# Mutating a minibinder against a mitochondrial-like isocitrate dehydrogenase

The target came from a mitochondrial-like NADP-dependent isocitrate dehydrogenase and may be a single domain of it: MCRPQGNPTSTNPIASIFAWTRGLEHRGKLDGNQDLVKFCQTLEQACIDTVDSGKMTKDLAGCVYGGMANVKPGQYLYTMDFLEAIEEELKRKMGN

The starting design was an 82-residue minibinder: QSKSKKEIILELYKKGDPEFAEFLKNFKDDNLPESMIEIFKFLIKQLGFSPEFLFKIFKKLVKNNPELLEYFEKAKLELESQ

The predicted pose of the binder on its target:
């Protein structure tokens, strides 16, 4: 998901995150690694809660507001700002 | 025609299946220690998460696996040198 230096992008990485967390959560349950299971579940929930709070990339906002033409400048974040919001929520949920 | 945010997230996951197939070629789900290190690198390098925050979390996850702790420390040094 890294992009060349230039104009900022506004696409979401949630699908990549969930691919990792779903695989590692399953493995954590098999191995009895509850700390890994908790981490995966918490990162997934941080993604969900960030979007539910109204912080989302433009492509997500297009889905929420019924089309890209309905998206206003204050209704979305660029990808890196979206990722920072997810990390902030993850820190909060993990006690940091 | 609005959809819940959870439904939107699940649809994006399904739409990304071809992209995930290419991404997952480097995912080594047969070896948990290596897979944990690869997600650690992914979160830092691709998502830009704070290494210091993730060090605290991942140190706890690897504390009982000396081989994985060694991989974690090498990955940490590599990322700090960039």
């Amino acid at each position: 998901m890294c992009r060349p230096q230039g104009n900022p992008t506004s696409t979401n990485p949630i699908a990549s995150i969930f691919a990792w967390t779903r695989g590692l959560e399953h493995r954590g349950k098999l191995d009895g690694n509850q700390d890994l299971v908790k981490f995966c579940q918490t990162l997934e929930q941080a993604c969900i809660d960030t979007v539910d709070s109204g912080k989302m990339t433009k492509d997500l906002a297009g889905c929420v507001y019924g089309g890209m033409a309905n998206v206003k400048p204050g209704q979305y974040l660029y990808t890196m700002d979206f990722l920072e919001a997810i990390e902030e929520e993850l820190k909060r949920k993990m006690g940091n | 025609q609005s959809k819940s945010k959870k439904e939107i997230i699940l649809e994006l996951y399904k739409k990304g299946d071809p992209e995930f197939a290419e991404f997952l070629k480097n995912f080594k789900d047969d070896n948990l220690p290596e897979s944990m290190i690869e997600i650690f690198k992914f979160l830092i390098k691709q998502l830009g998460f704070s290494p210091e925050f993730l060090f605290k979390i991942f140190k706890k996850l690897v504390k009982n696996n000396p081989e994985l702790l060694e991989y974690f420390e090498k990955a940490k040094l590599e990322l700090e040198s960039q």

The site on the target was largely helical. One stretch ran from I14 to D31 and included F18, W20 and R22. The next supplied D35, L36, F39, E44 and V51, and later helices added C63, V64, E87 and L90.

All structures and binding effects here were computed, and none was measured. Each mutant was made from, and compared with, the best design up to that point, called the parent. Mutations always refer to the binder, and target residues are marked as such.

## Helices 2 and 3 and the loop between them

L43A, in helix 2, made the binder bind worse in the prediction. Neither the starting design nor this mutant could be placed reliably on the target, so there were no contacts to compare. Alanine removes most of leucine's nonpolar bulk, which might have mattered to either the fold or the interface.

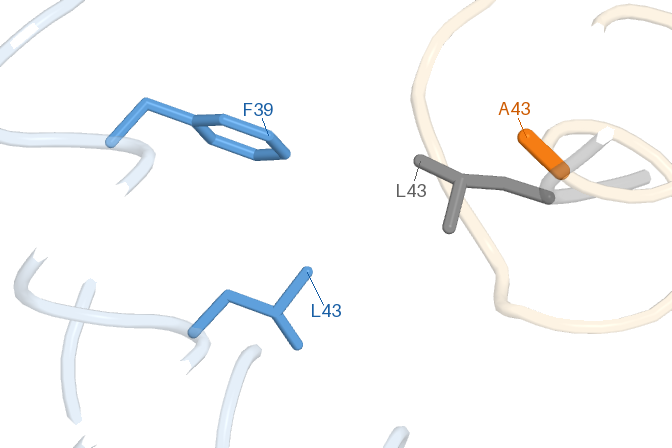
L43A near target F39 and L43, with the old side chain in gray, the new one in orange and target residues in blue. Throughout, dashed lines are the polar contacts of just the one model drawn; the discussion ignores those that don't recur across predictions.

For K56Y, in helix 3, the predicted call was reduced binding. A flexible, charged side chain became an aromatic one, but the binder's position remained uncertain and offered no explanation. The starting design stayed the parent.

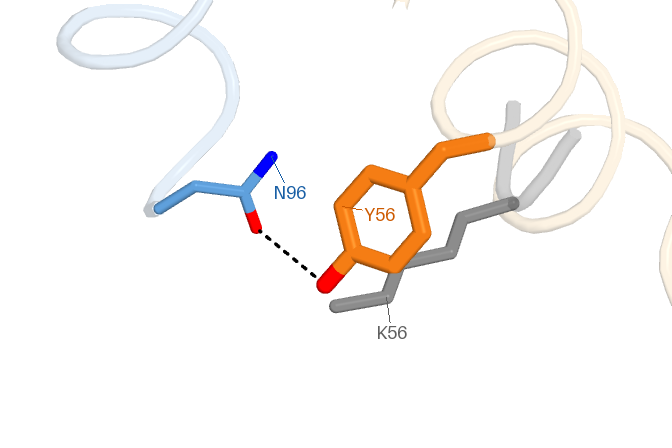
K56Y shown with target N96.

With L61I installed in helix 3, the design was predicted to be a far superior binder. It now adopted a well-defined pose, in which I61 lay against target D35, L36 and F39 and made a backbone hydrogen bond to target N33.

Isoleucine is as large as leucine but branches closer to the backbone. That shape may have suited the nonpolar patch at target L36 and F39, although without a reliable earlier pose this was only an inference. L61I was carried forward.

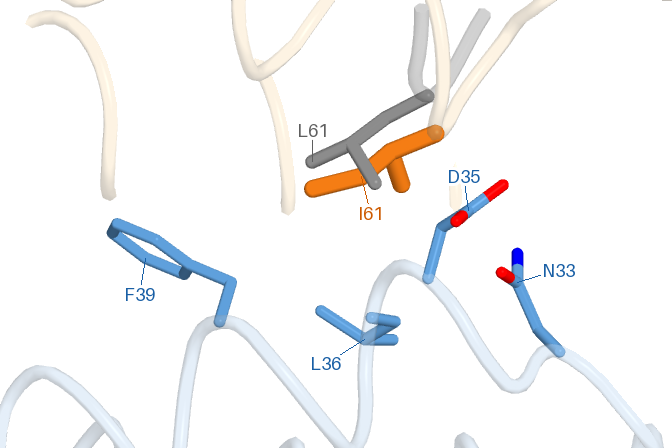
L61I with target N33, D35, L36 and F39.

When F49E went into the loop after helix 2, predicted affinity roughly held. F49 had rested on target E87 and L90, whereas E49, in a shifted pose, hydrogen-bonded to target S16. Binder L24 and F27 gained contact with target H26, while binder E38 lost target W20 and binder F42 lost target S16 and I17. The gains and losses may have cancelled, a reminder that similar outcomes can hide different interfaces. The parent was kept.

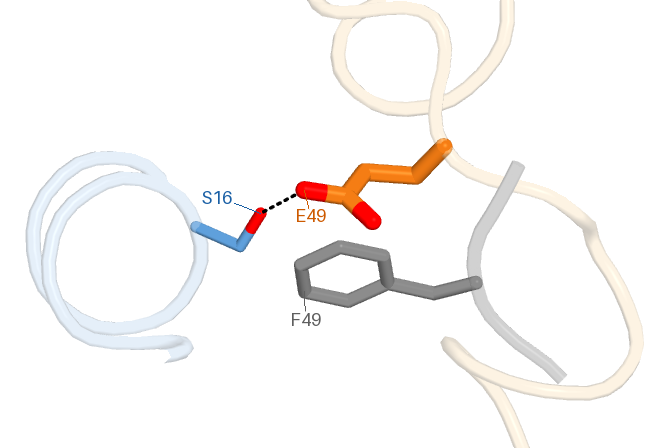
F49E beside target S16, with the old binder laid onto the new pose.

I39R, in helix 2, made the modelled binding far worse. I39 had nestled against target W20 and L24, and with arginine there the binder no longer had a dependable pose. Burying a charge among nonpolar side chains means stripping away its water with little in return, which probably explained the loss.

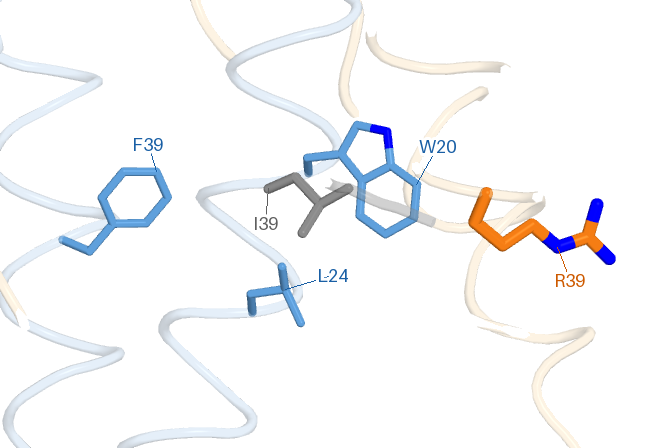
I39R near target W20, L24 and F39, with the mutant laid onto the parent's pose.

## Helix 1 and the phenylalanines at 49 and 53

The prediction for I9W, in helix 1, was reduced binding. I9 had touched target I14 and V51, and tryptophan kept both while reaching target F18, C47 and I48. The pose shifted, bringing binder F20 to target S16 and binder L24 to target A19. A wider set of contacts was therefore no guarantee of improvement, and the large ring may have pushed the helix out of a better fit.

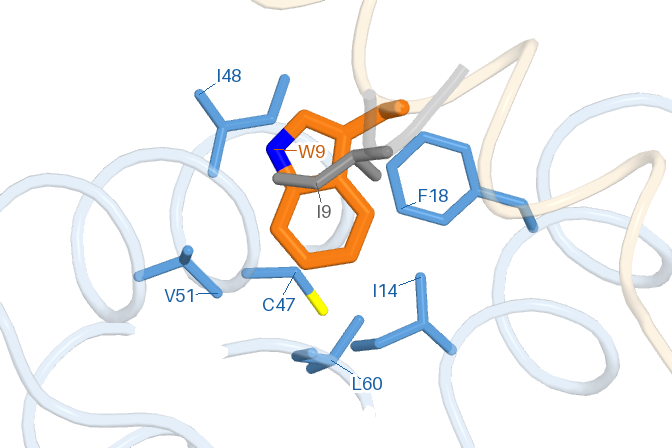
I9W among target I14, F18, C47, I48, V51 and L60.

Carrying G16S in helix 1, the design was a better binder in the prediction. Glycine had made no consistent contact with the target. Serine fitted against target A15, F18 and A19 and formed a hydrogen bond to target R22. It seemed small enough for this close approach while still offering the arginine a polar partner. G16S joined the parent.

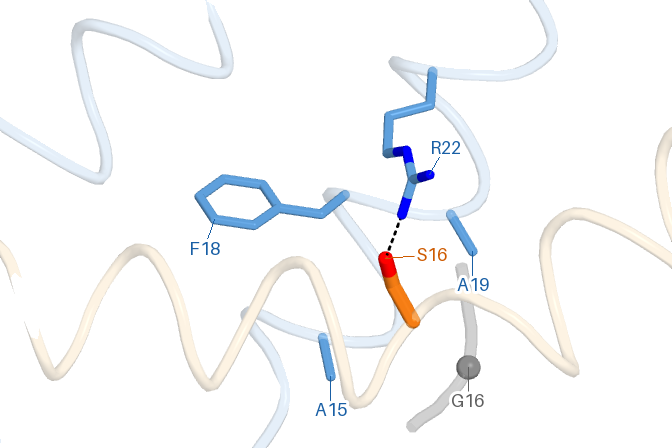
G16S with target A15, F18, A19 and R22.

When I8Y/F49I was introduced, in helix 1 and the loop respectively, computed affinity fell sharply. I8 had lain against target C63 and V64, and F49 against target E87 and L90, but neither replacement kept a stable contact. As the pose moved, binder Y13 also lost its packing with target F18 and R22, and binder S16 left target A15. Both mutations preserved a largely nonpolar side chain while changing its shape, but their separate effects could not be told apart.

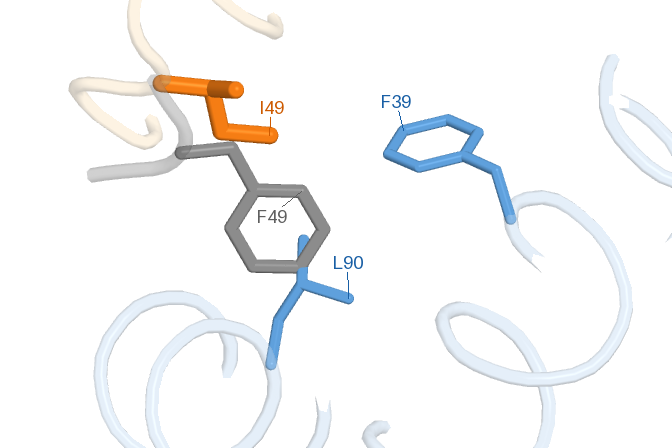
F49I with target F39 and L90, the old binder laid onto the new pose.

K5Q, near the start of helix 1, made the design bind far worse in the model. K5 had lain along target V51 and D52 and hydrogen-bonded to the backbone of the latter. Glutamine retained only a touch on target D52. In the shifted pose, binder I8 lost target C63, and binder S16 lost target A15 and its hydrogen bond to target R22. Lysine's long stem and charged tip may together have held this end of the helix in place.

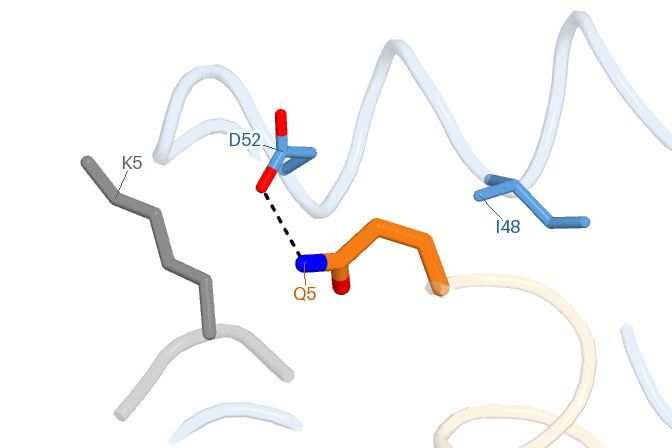
K5Q near target I48 and D52, with the old binder laid onto the new pose.

For F53R, in helix 3, the predicted call was greatly reduced binding. The phenylalanine ring had sat against target E87, L90, K91 and N96, and the mutant could not be docked with any certainty. Although target E87 might look like a partner for arginine, the ring's fit over target L90 was probably hard to replace, and target K91 could have repelled the new charge.

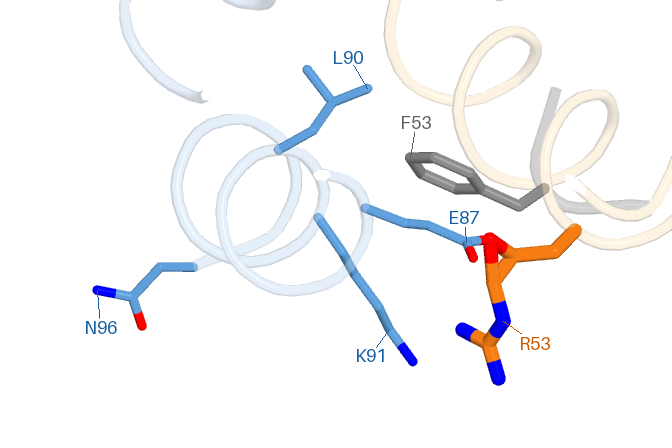
F53R with target E87, L90, K91 and N96.

With K5P in place, the design was expected to be an inferior binder. Proline touched target V51 and V64 but gave up target D52 and the hydrogen bond to its backbone, while binder S16 lost target A15. The predicted drop was smaller than with glutamine, perhaps because proline kept nonpolar contact with target V51. Neither replacement reproduced lysine's hydrogen bond, and K5 stayed.

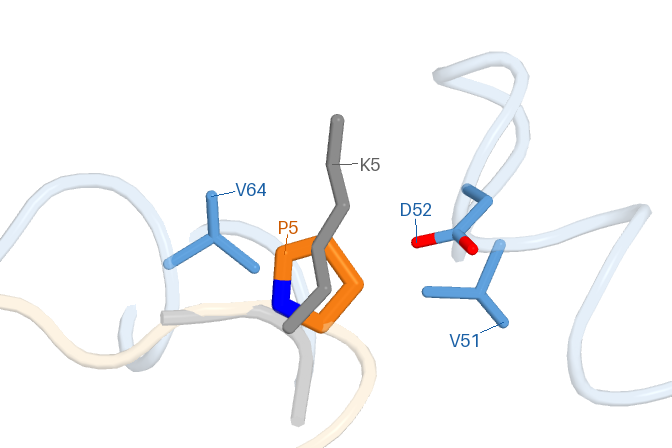
K5P with target V51, D52 and V64.

## Positions 24, 36 and 53

When L24M/M36L went into helices 1 and 2, predicted affinity rose. Binder L24 had only grazed target H26, whereas methionine settled against it. Binder M36 had contacted target L24 and L36, and the new leucine kept only target L36. Elsewhere, binder Y13 gained packing against target E44.

Methionine's longer, flexible chain may have reached the histidine more easily, but neither mutation was tested alone, so the credit belonged to the pair. Both were carried forward.

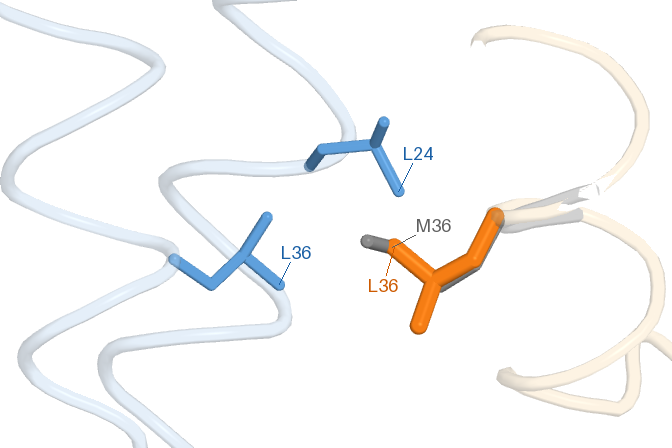
M36L with target L24 and L36.

F53H left the predicted binding about the same. In this parent, F53 lay against target E87, L90 and K91. Histidine kept the last two and added packing and a hydrogen bond with target N96, while binder L36 lost touch with target L36. Set beside the arginine result, this suggested that a flat, mostly uncharged ring suited the position, even a polar one. The parent kept F53.

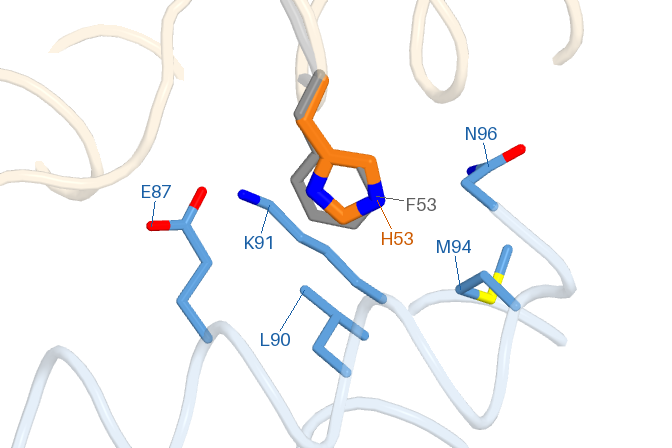
F53H with target E87, L90, K91, M94 and N96.

## Around target F18, W20, R22 and F39

The computed verdict on E38L, in helix 2, was reduced binding. Both glutamate and leucine leaned on target W20, and the only contact lost was between binder F27 and target H26. Leucine might seem the more natural neighbor for a tryptophan, and the local contacts did not explain the result.

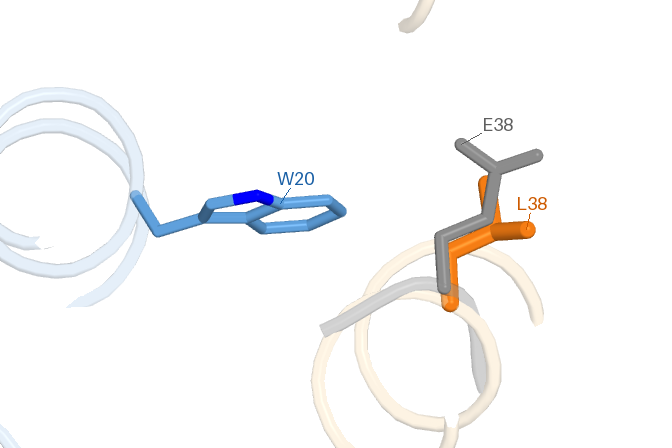
E38L beside target W20.

With Y13R/E38A installed in helices 1 and 2, the design was predicted to be a roughly equivalent binder. Y13 had lain against target F18, R22 and E44, with a hydrogen bond to target E44 and a backbone hydrogen bond to target R22. Arginine kept the contacts with target F18 and R22, including the backbone bond, and formed a salt bridge with target E44. It also brought its positive charge close to target R22, which may have offset that attraction.

A38 still touched target W20, as glutamate had. The two mutations could have masked each other's effects, and neither was kept.

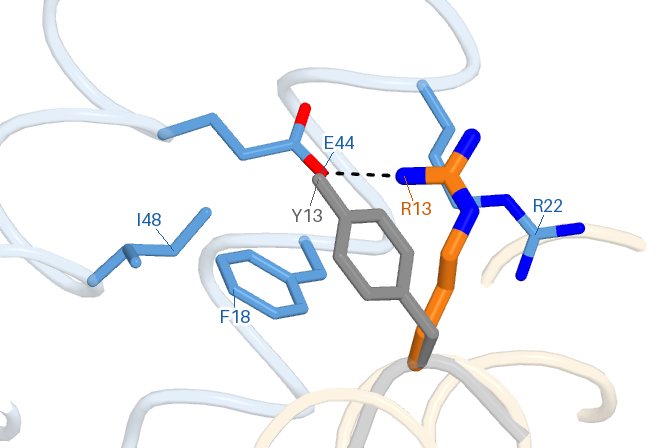
Y13R with target F18, R22, E44 and I48.

When L43E was put into helix 2, modelled affinity dropped steeply. Binder L43 had pressed against target F39, and the mutant had no trustworthy pose. A carboxylate is poorly suited to burial beside a phenyl ring. Together with the earlier alanine mutant, this suggested that the position needed a sizeable nonpolar side chain.

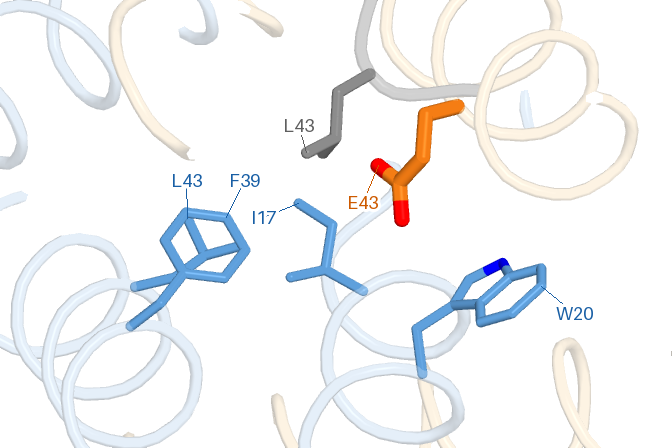
L43E near target I17, W20, F39 and L43, with the mutant laid onto the parent's pose.

Y13D/L36M, in helices 1 and 2, made the predicted binding far worse. Aspartate touched target F18 and formed a salt bridge with target R22, but lost tyrosine's hydrogen bonds and all contact with target E44. The restored methionine met target L36, just as leucine had. Binder F20 gained target W20, but binder L12 lost target F18, binder S16 lost target A15, and binder K3 lost its backbone hydrogen bond with target C63.

The losses clustered in and just before helix 1, hinting that the short, acidic side chain fitted poorly, although the pair could not be separated. The new salt bridge evidently did not make up the difference.

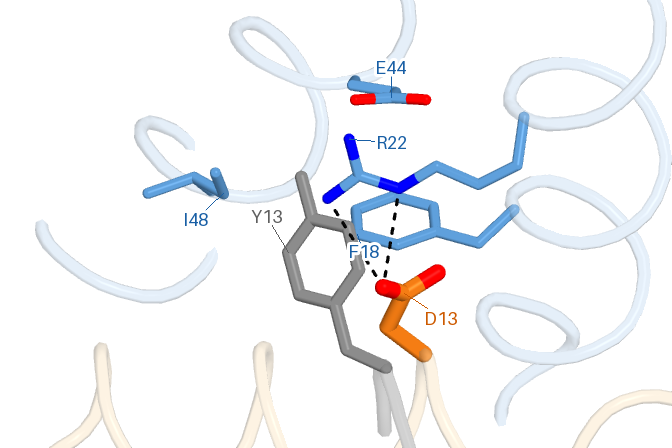
Y13D with target F18, R22, E44 and I48.

For L12F, in helix 1, the prediction was weaker binding. Leucine had contacted target I14 and F18, and phenylalanine kept both and reached target L60, while binder E19 lost target A19. As with I9W, a larger ring may have disturbed the seating of the helix even as it touched more of the target. The parent was retained.

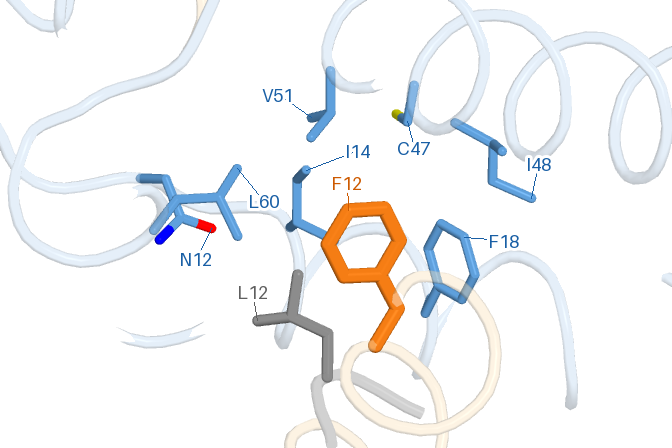
L12F among target N12, I14, F18, C47, I48, V51 and L60.

## What the target wants from a binder

The best design combined G16S/L24M/M36L/L61I. It had a well-defined modelled interface and was predicted to bind far better than the starting design.

Its sequence was: QSKSKKEIILELYKKSDPEFAEFMKNFKDDNLPESLIEIFKFLIKQLGFSPEFLFKIFKKIVKNNPELLEYFEKAKLELESQ

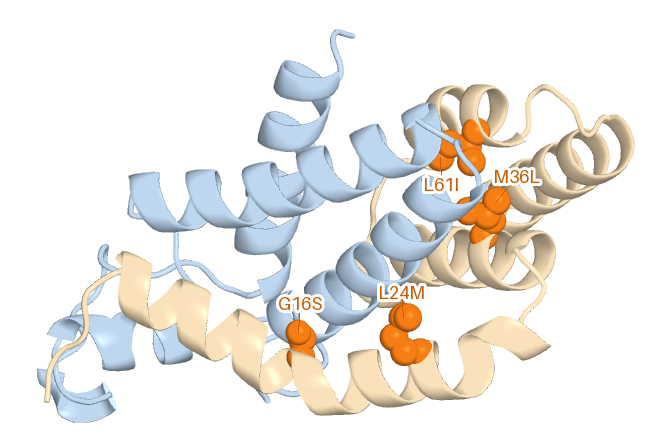
The final complex, with the target in pale blue, the binder in pale orange and side chains that differ from the start as orange spheres.

Along helix 1, the predictions favored lysine at position 5, beside target V51 and D52, and medium-sized aliphatic side chains at 9 and 12, facing target I14, F18, I48 and V51. Binder I8 covered target C63 and V64. Position 13 suited a side chain long enough to span target F18, R22 and E44, with tyrosine retained and arginine tolerated alongside E38A. At 16, a small serine able to hydrogen-bond to target R22 was preferred to glycine. Methionine at 24 and leucine at 36 were favored as a pair.

In helices 2 and 3, the predictions favored nonpolar contacts: binder I39 against target W20 and L24, binder L43 against target F39, and binder I61 against target L36 and F39. Position 53 accepted a phenylalanine or histidine ring over target L90 and K91. Position 49 tolerated glutamate, though with a shifted pose.

The predictions argued against the charges tried at 39, 43 and 53, larger aromatics at 9 and 12, glutamine or proline at 5, and leucine at 38. Extra contacts or a new salt bridge did not ensure stronger predicted binding, so each mutation was best judged by what happened across the whole interface.